Target sequence, a bacterial transcriptional regulator of the LysR family (possibly a single domain of it): MDVRRLQAFAKVYDLRSFSRAGEDLLLSQPTISAHILALEEELDTQLFDRLGRTVLPTQAGEVLYRYCTTIFSQLDHARADILALSKRVAGELAVGGSTIPAQYIIPKLVAGFLAAYPEVRIDLKGGDTREITAMIVAGDAHLGIVGAPAAQPELVSRPILEDSLVLVAPKDMGAVSLDGGDWRARLVRLPWVMRESGSGTRLALERALAQADIDIRDLRAVLQVHSSLAVLECVEAGLGVSVVSHMAARAYLDRGTVSLLAAPELDMRRSFYAVHHGRRYMFPALRFFLAACCEL
Starting binder sequence, a minibinder of 74 residues: MKSSSDEEFDRKFSNFKYLIEIFGGEFDEDLVEERLEALEKSRDLELLREFYRLFKEFVKDPFSLRRAFRRFLR

Residues were numbered sequentially along each chain. The binding site on the target combined strand residues (Val156, Arg158 to Glu162, Arg269, His276), helix residues (Arg287, Phe288, Leu290, Ala291, Cys294, Glu295) and loop residues (Lys87, Tyr117, Met282, Leu296). It was therefore mixed in character, with greasy patches beside charged groups and exposed backbone. In the starting design, the first helix of the binder supplied most of the contacts, from Arg11 to Phe23; Tyr52 and Lys56 on the third helix and Val59 in the following loop supplied the rest. Every structure and every outcome described here was computed, and none has been tested at the bench. In each trial, replacements were made in the best design so far, called the current lead, and the result was compared with it.

The first trial combined alanine in place of Lys12 with glutamate in place of Pro62. Lys12, on the first helix, hydrogen-bonded through its side chain to the backbone of target Glu295 and Leu296. Pro62, at the start of the fourth helix, only grazed target Lys87. Engineered into the current lead, the pair was predicted to loosen binding to the target by a large margin, and the lead stood. The model could no longer place the binder with confidence, so no new contacts could be read. Alanine has no polar side-chain group with which to replace the lysine's hydrogen bonds, a plausible contributor, but the two replacements were not separated.

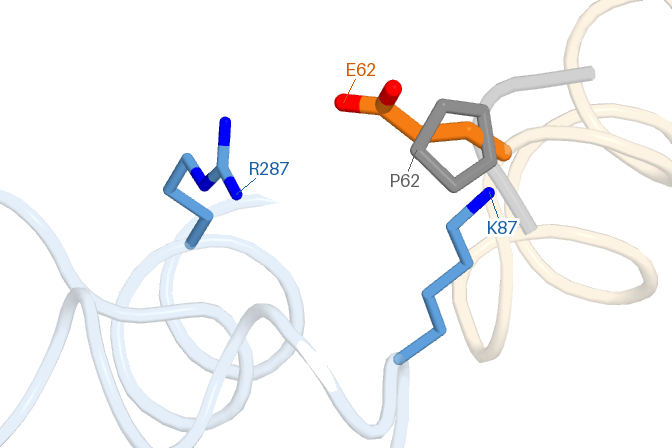
Glutamate (orange) in place of Pro62 (gray), laid onto the pose of the design it was made from, with target residues Lys87 and Arg287 in blue. These views use one predicted model apiece and draw its polar contacts as dashes; the description keeps to bonds found in a majority of the models.

The second trial placed isoleucine in place of Arg35, on the second helix, where the arginine had no steady contact with the target. By the model's reckoning, the variant was a stronger binder than the current lead, and it became the new lead. Ile35 did not touch the target either. The gain therefore belonged to this single replacement, but the contacts did not explain it.

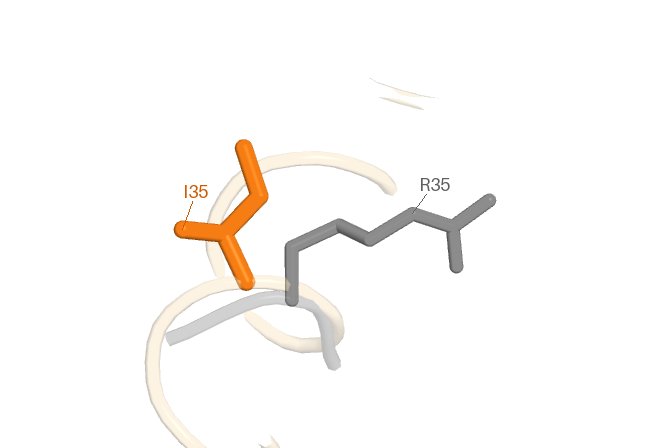
Isoleucine in place of Arg35; no target residue lies close enough to be drawn.

The third trial placed lysine in place of Tyr18, in the middle of the first helix. The tyrosine packed against target Val156 and Arg158 and hydrogen-bonded to target His276. With lysine in place, binding to the target was predicted to be far weaker than for the current lead, which was kept. The binder was no longer confidently placed. The likely reason is the loss of the aromatic ring, whose broad face a flexible charged chain cannot reproduce.

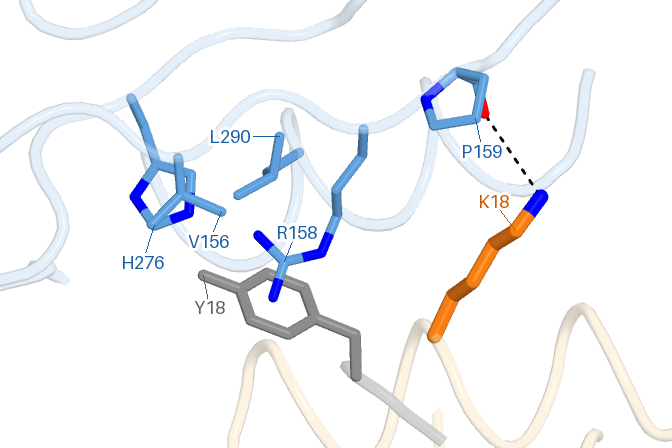
Lysine in place of Tyr18, with target residues Val156, Arg158, Pro159, His276 and Leu290.

The fourth trial combined glutamate in place of Asp6, near the start of the first helix, with glycine in place of Lys60, in the loop after the third. Asp6 had no steady contact with the target; Lys60 made slight contact with target Lys87. On this prediction, the two replacements together would make binding stronger, and both were carried forward in a new lead. Neither Glu6 nor Gly60 held a steady contact. Removing a positive charge from beside Lys87 may have helped, but the trial did not show which replacement mattered.

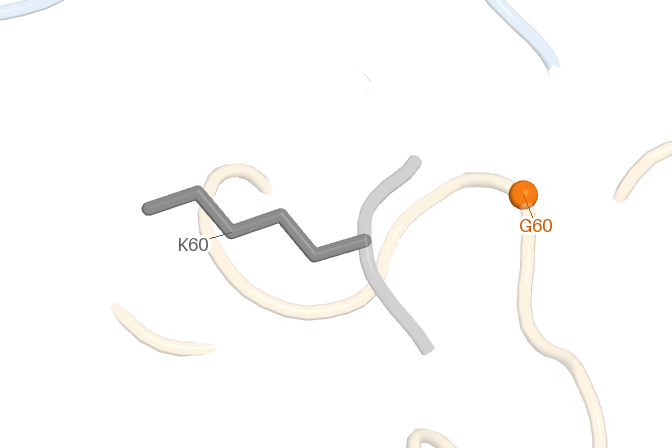
Glycine in place of Lys60, with the old binder laid onto the new pose; no target residue lies close enough to be drawn.

The fifth trial combined arginine in place of Glu7 with aspartate in place of Gly25, toward opposite ends of the first helix. Glu7 formed a salt bridge with target Arg269 but lay close to target Glu162, which has the same charge. Gly25 had no steady contact. Engineered into the current lead, the pair was predicted to tighten binding to the target, and both replacements were carried forward. Arg7 now paired with Glu162 and lay near the like-charged Arg269, while Asp25 just reached target Arg287. At position 7 one attraction had been exchanged for another, so the contacts gave no clear account of the gain, and it could not be assigned to either replacement.

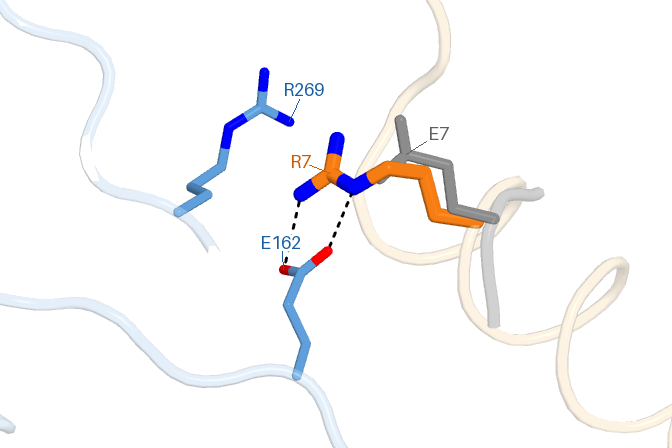
Arginine in place of Glu7, with target residues Glu162 and Arg269.

The sixth trial combined arginine in place of Tyr18 with aspartate in place of Gly60. Tyr18 still packed against target Val156 and Arg158 and hydrogen-bonded to His276; Gly60 now lightly touched target Lys87 and Phe288. By the model's reckoning, the variant was a much weaker binder than the current lead, which was retained. Again the binder had no reliable placement. Loss of the tyrosine's ring is the likelier cause, given the result with lysine alone, though the change at position 60 could have contributed.

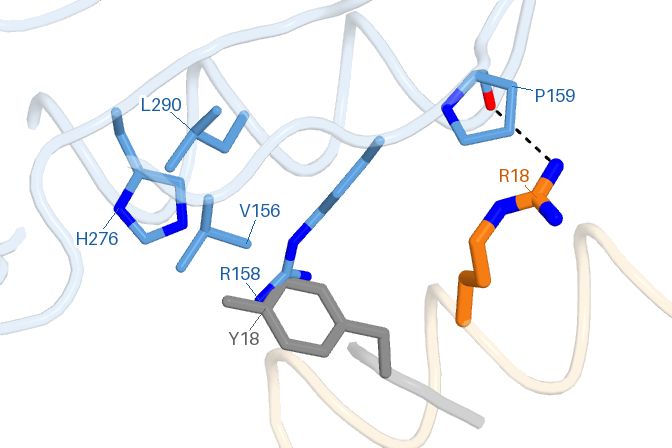
Arginine in place of Tyr18, with target residues Val156, Arg158, Pro159, His276 and Leu290.

The seventh trial combined phenylalanine in place of Asn15 with glutamine in place of Gly60. Asn15, on the first helix, hydrogen-bonded to target Arg158 and to the backbone of target Pro159, and packed against target Cys294. Gly60 lightly touched Lys87 and Phe288. With both in place, binding to the target was predicted to be far weaker than for the current lead, which was kept. Phe15 packed against target Arg158, Ile160 and Cys293, and the backbone of Gln60 hydrogen-bonded to Lys87, but binder residues Arg11, Lys12 and Ser14 each lost a hydrogen bond to the target. A plausible reason is that phenylalanine, lacking a polar side-chain group, could not keep the asparagine's hydrogen bonds.

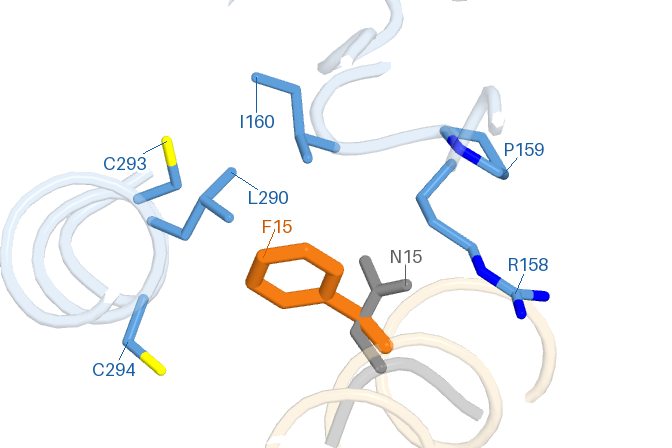
Phenylalanine in place of Asn15, with target residues Arg158, Pro159, Ile160, Leu290, Cys293 and Cys294.

The eighth trial combined leucine in place of Arg11 with arginine in place of Lys56. Arg11, on the first helix, packed against target Pro159 and Ile160 and hydrogen-bonded to the backbone of Ile160. Lys56, on the third helix, formed a salt bridge with target Glu295. On this prediction, the pair would make binding no different, and the current lead stayed as it was. Leu11 kept the packing but lost the hydrogen bond; Arg56 kept the salt bridge and also packed against Glu295. Preserved greasy contact at one position and preserved positive charge at the other fit the even result.

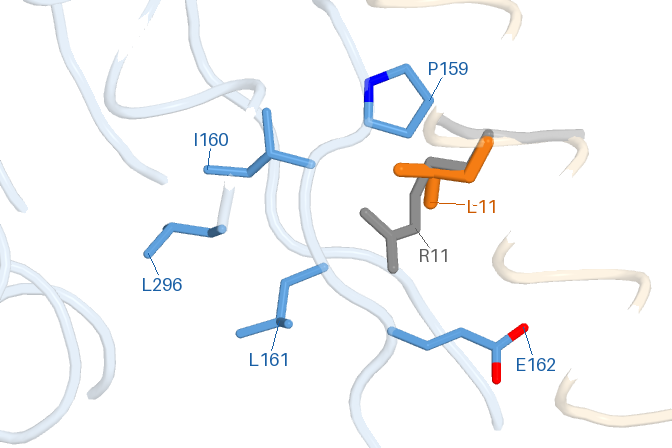
Leucine in place of Arg11, with target residues Pro159, Ile160, Leu161, Glu162 and Leu296.

The ninth trial combined glutamate in place of Tyr18 with threonine in place of Asp25. Tyr18 had the same contacts with target Val156, Arg158 and His276 as before, and Asp25 only brushed target Arg287. Engineered into the current lead, the pair was predicted to loosen binding to the target greatly, and neither replacement was kept. Glu18 formed a salt bridge with Arg158 and packed against it, but the contacts with Val156 and His276 were gone; Thr25 had no steady contact. The new ion pair apparently did not make up for the lost aromatic ring.

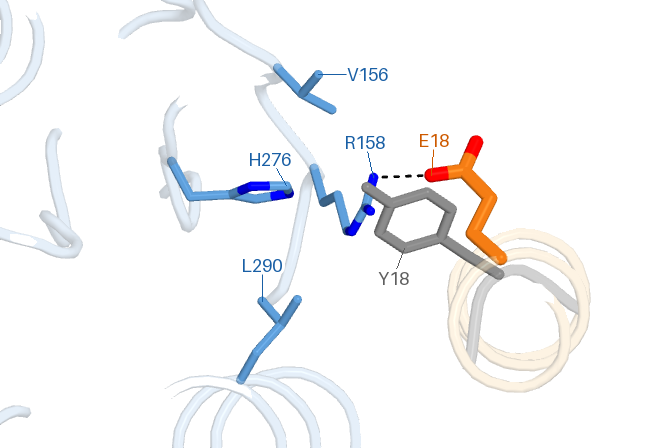
Glutamate in place of Tyr18, with target residues Val156, Arg158, His276 and Leu290.

The tenth trial combined phenylalanine in place of Tyr52 with phenylalanine in place of Asp61. Tyr52, on the third helix, packed against target Cys294 and Glu295 and hydrogen-bonded to the backbone of Cys294. Asp61, in the loop, scarcely met target Lys87. By the model's reckoning, the variant was a weaker binder than the current lead, which stood. Phe52 kept the packing without the hydrogen bond, while Phe61 packed against target Ala84, Lys87, Val89 and Phe288. The binder also shifted, and Ile22 lost its contacts with target Met282 and Arg287. The missing hydroxyl at position 52 may have contributed, but the shift and the second replacement prevent a firm assignment.

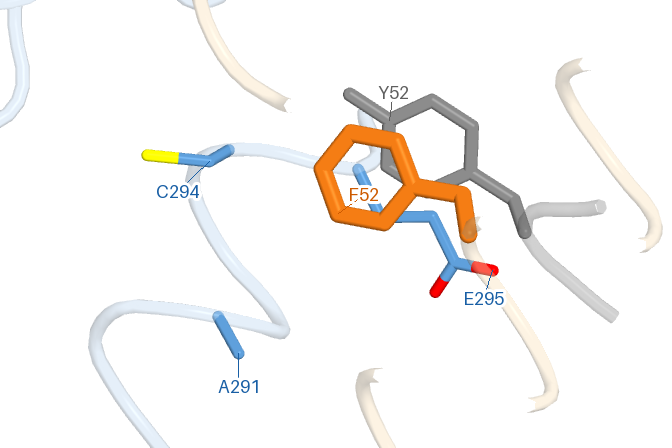
Phenylalanine in place of Tyr52, with target residues Ala291, Cys294 and Glu295.

The eleventh trial placed aspartate in place of Phe23, on the first helix, where the phenylalanine packed against target Arg287, Phe288 and Ala291. With aspartate in place, binding to the target was predicted to be far weaker than for the current lead, which was kept. No trustworthy placement remained. Putting a small charged group where a greasy ring had met Phe288 and Ala291 is the likely reason.

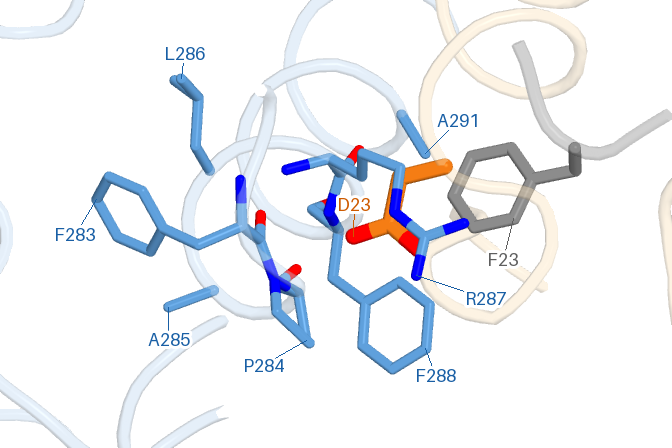
Aspartate in place of Phe23, laid onto the pose of the design it was made from, with target residues Phe283, Pro284, Ala285, Leu286, Arg287, Phe288 and Ala291.

The twelfth trial combined arginine in place of Phe23 with histidine in place of Tyr52. Phe23 packed against target Arg287, Phe288 and Ala291; Tyr52 packed against target Cys294 and Glu295 and hydrogen-bonded to the backbone of Cys294. On this prediction, the pair would make binding much weaker, and the current lead was retained. Arg23 had no steady contact, and His52 kept the packing but not the hydrogen bond. The loss of the greasy ring at position 23 probably weighed heavily, though the share due to histidine remained unknown.

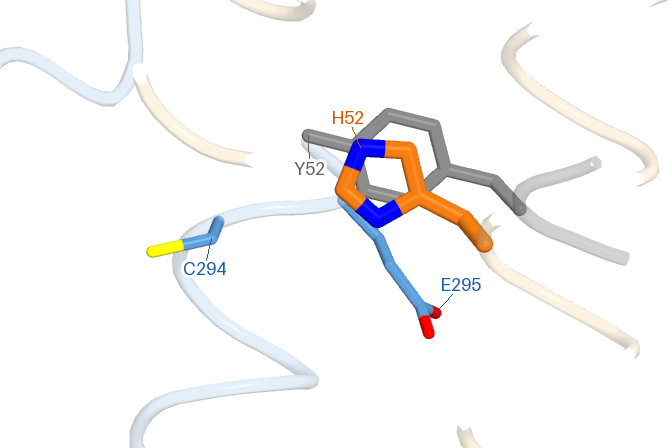
Histidine in place of Tyr52, with target residues Cys294 and Glu295.

The thirteenth trial combined methionine in place of Lys12 with leucine in place of Tyr52. Lys12 hydrogen-bonded to the backbone of target Glu295 and Leu296, and Tyr52 made the contacts just described. Engineered into the current lead, the pair was predicted to loosen binding to the target severely, and the lead stood. The binder shifted, neither new side chain held a steady contact, and Arg7 lost its salt bridge with target Glu162. Both replacements removed polar groups that had bonded to the target backbone, a likely but unseparated cause.

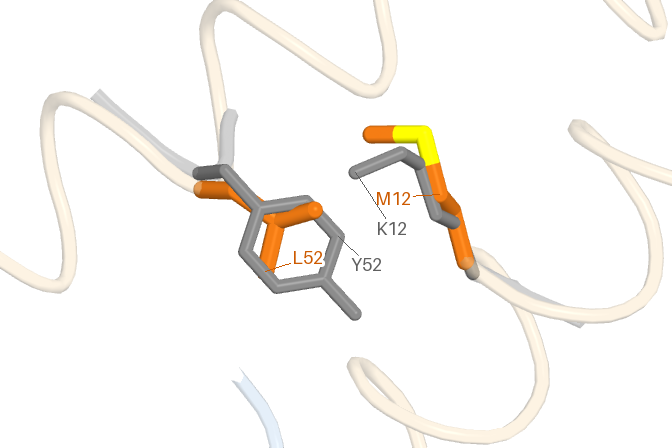
Leucine in place of Tyr52 and methionine in place of Lys12, with the old binder laid onto the new pose; no target residue lies close enough to be drawn.

The fourteenth trial combined tyrosine in place of Arg7 with glutamine in place of Lys56. Arg7 formed a salt bridge with target Glu162 near the like-charged Arg269, and Lys56 formed one with target Glu295. By the model's reckoning, the variant was a weaker binder than the current lead, which was kept. Tyr7 only skimmed Arg269, and Gln56 packed against Glu295 without a salt bridge, although Arg11 gained one with Glu162. Both replacements were uncharged, so the loss of two ion pairs is a reasonable explanation, with the shares unresolved.

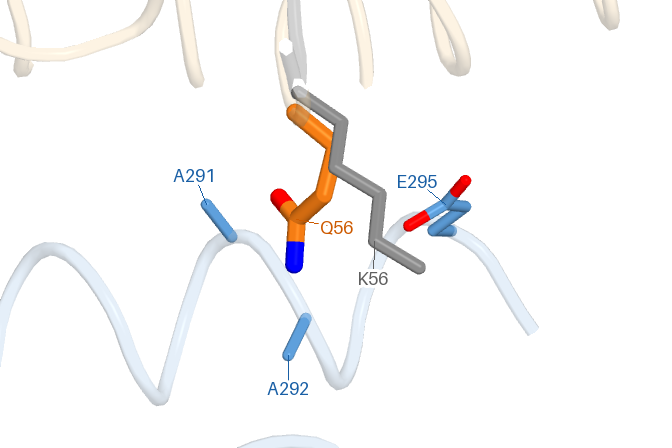
Glutamine in place of Lys56, with target residues Ala291, Ala292 and Glu295.

The best design overall was therefore the lead established in the fifth trial. It differed from the start by glutamate at position 6, arginine at 7, aspartate at 25, isoleucine at 35 and glycine at 60, and it was predicted to bind far more strongly than the starting design.

Final binder sequence: MKSSSEREFDRKFSNFKYLIEIFGDEFDEDLVEEILEALEKSRDLELLREFYRLFKEFVGDPFSLRRAFRRFLR

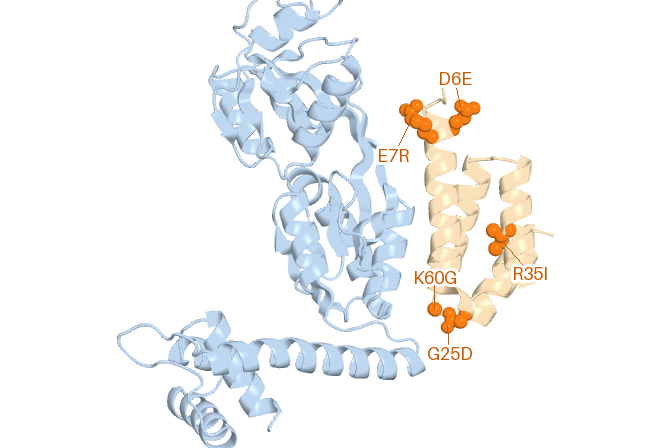
The whole final complex, with the target in pale blue, the binder in pale orange and the side chains that differ from the start as orange spheres.

Taken together, the predictions favored a binder whose first helix presented aromatic rings and hydrogen-bonding side chains at set positions. Position 18 called for tyrosine, against target Val156, Arg158 and His276: lysine alone was far worse, and arginine and glutamate, each tested with a second change, fared no better. Position 23 called for a greasy aromatic residue against Phe288 and Ala291; aspartate alone was far worse, and arginine failed in company. Lysine at 12 and asparagine at 15 appeared valuable for their hydrogen bonds, and tyrosine at 52 for joining packing with a hydrogen bond, but every test at these three positions included another replacement.

A positive charge at position 56 suited target Glu295, since arginine was tolerated there alongside leucine at 11, whereas glutamine accompanied a loss. Position 11 seemed to need greasy contact more than its hydrogen bond. Arginine at 7 served in the best design, but its own contribution was not isolated. Isoleucine at 35 helped by itself without touching the target, a reminder that contacts do not account for every gain. What the predictions advised against was charge in place of the aromatic residues at 18 and 23 and, less certainly, the loss of polar groups that bond to the target's backbone.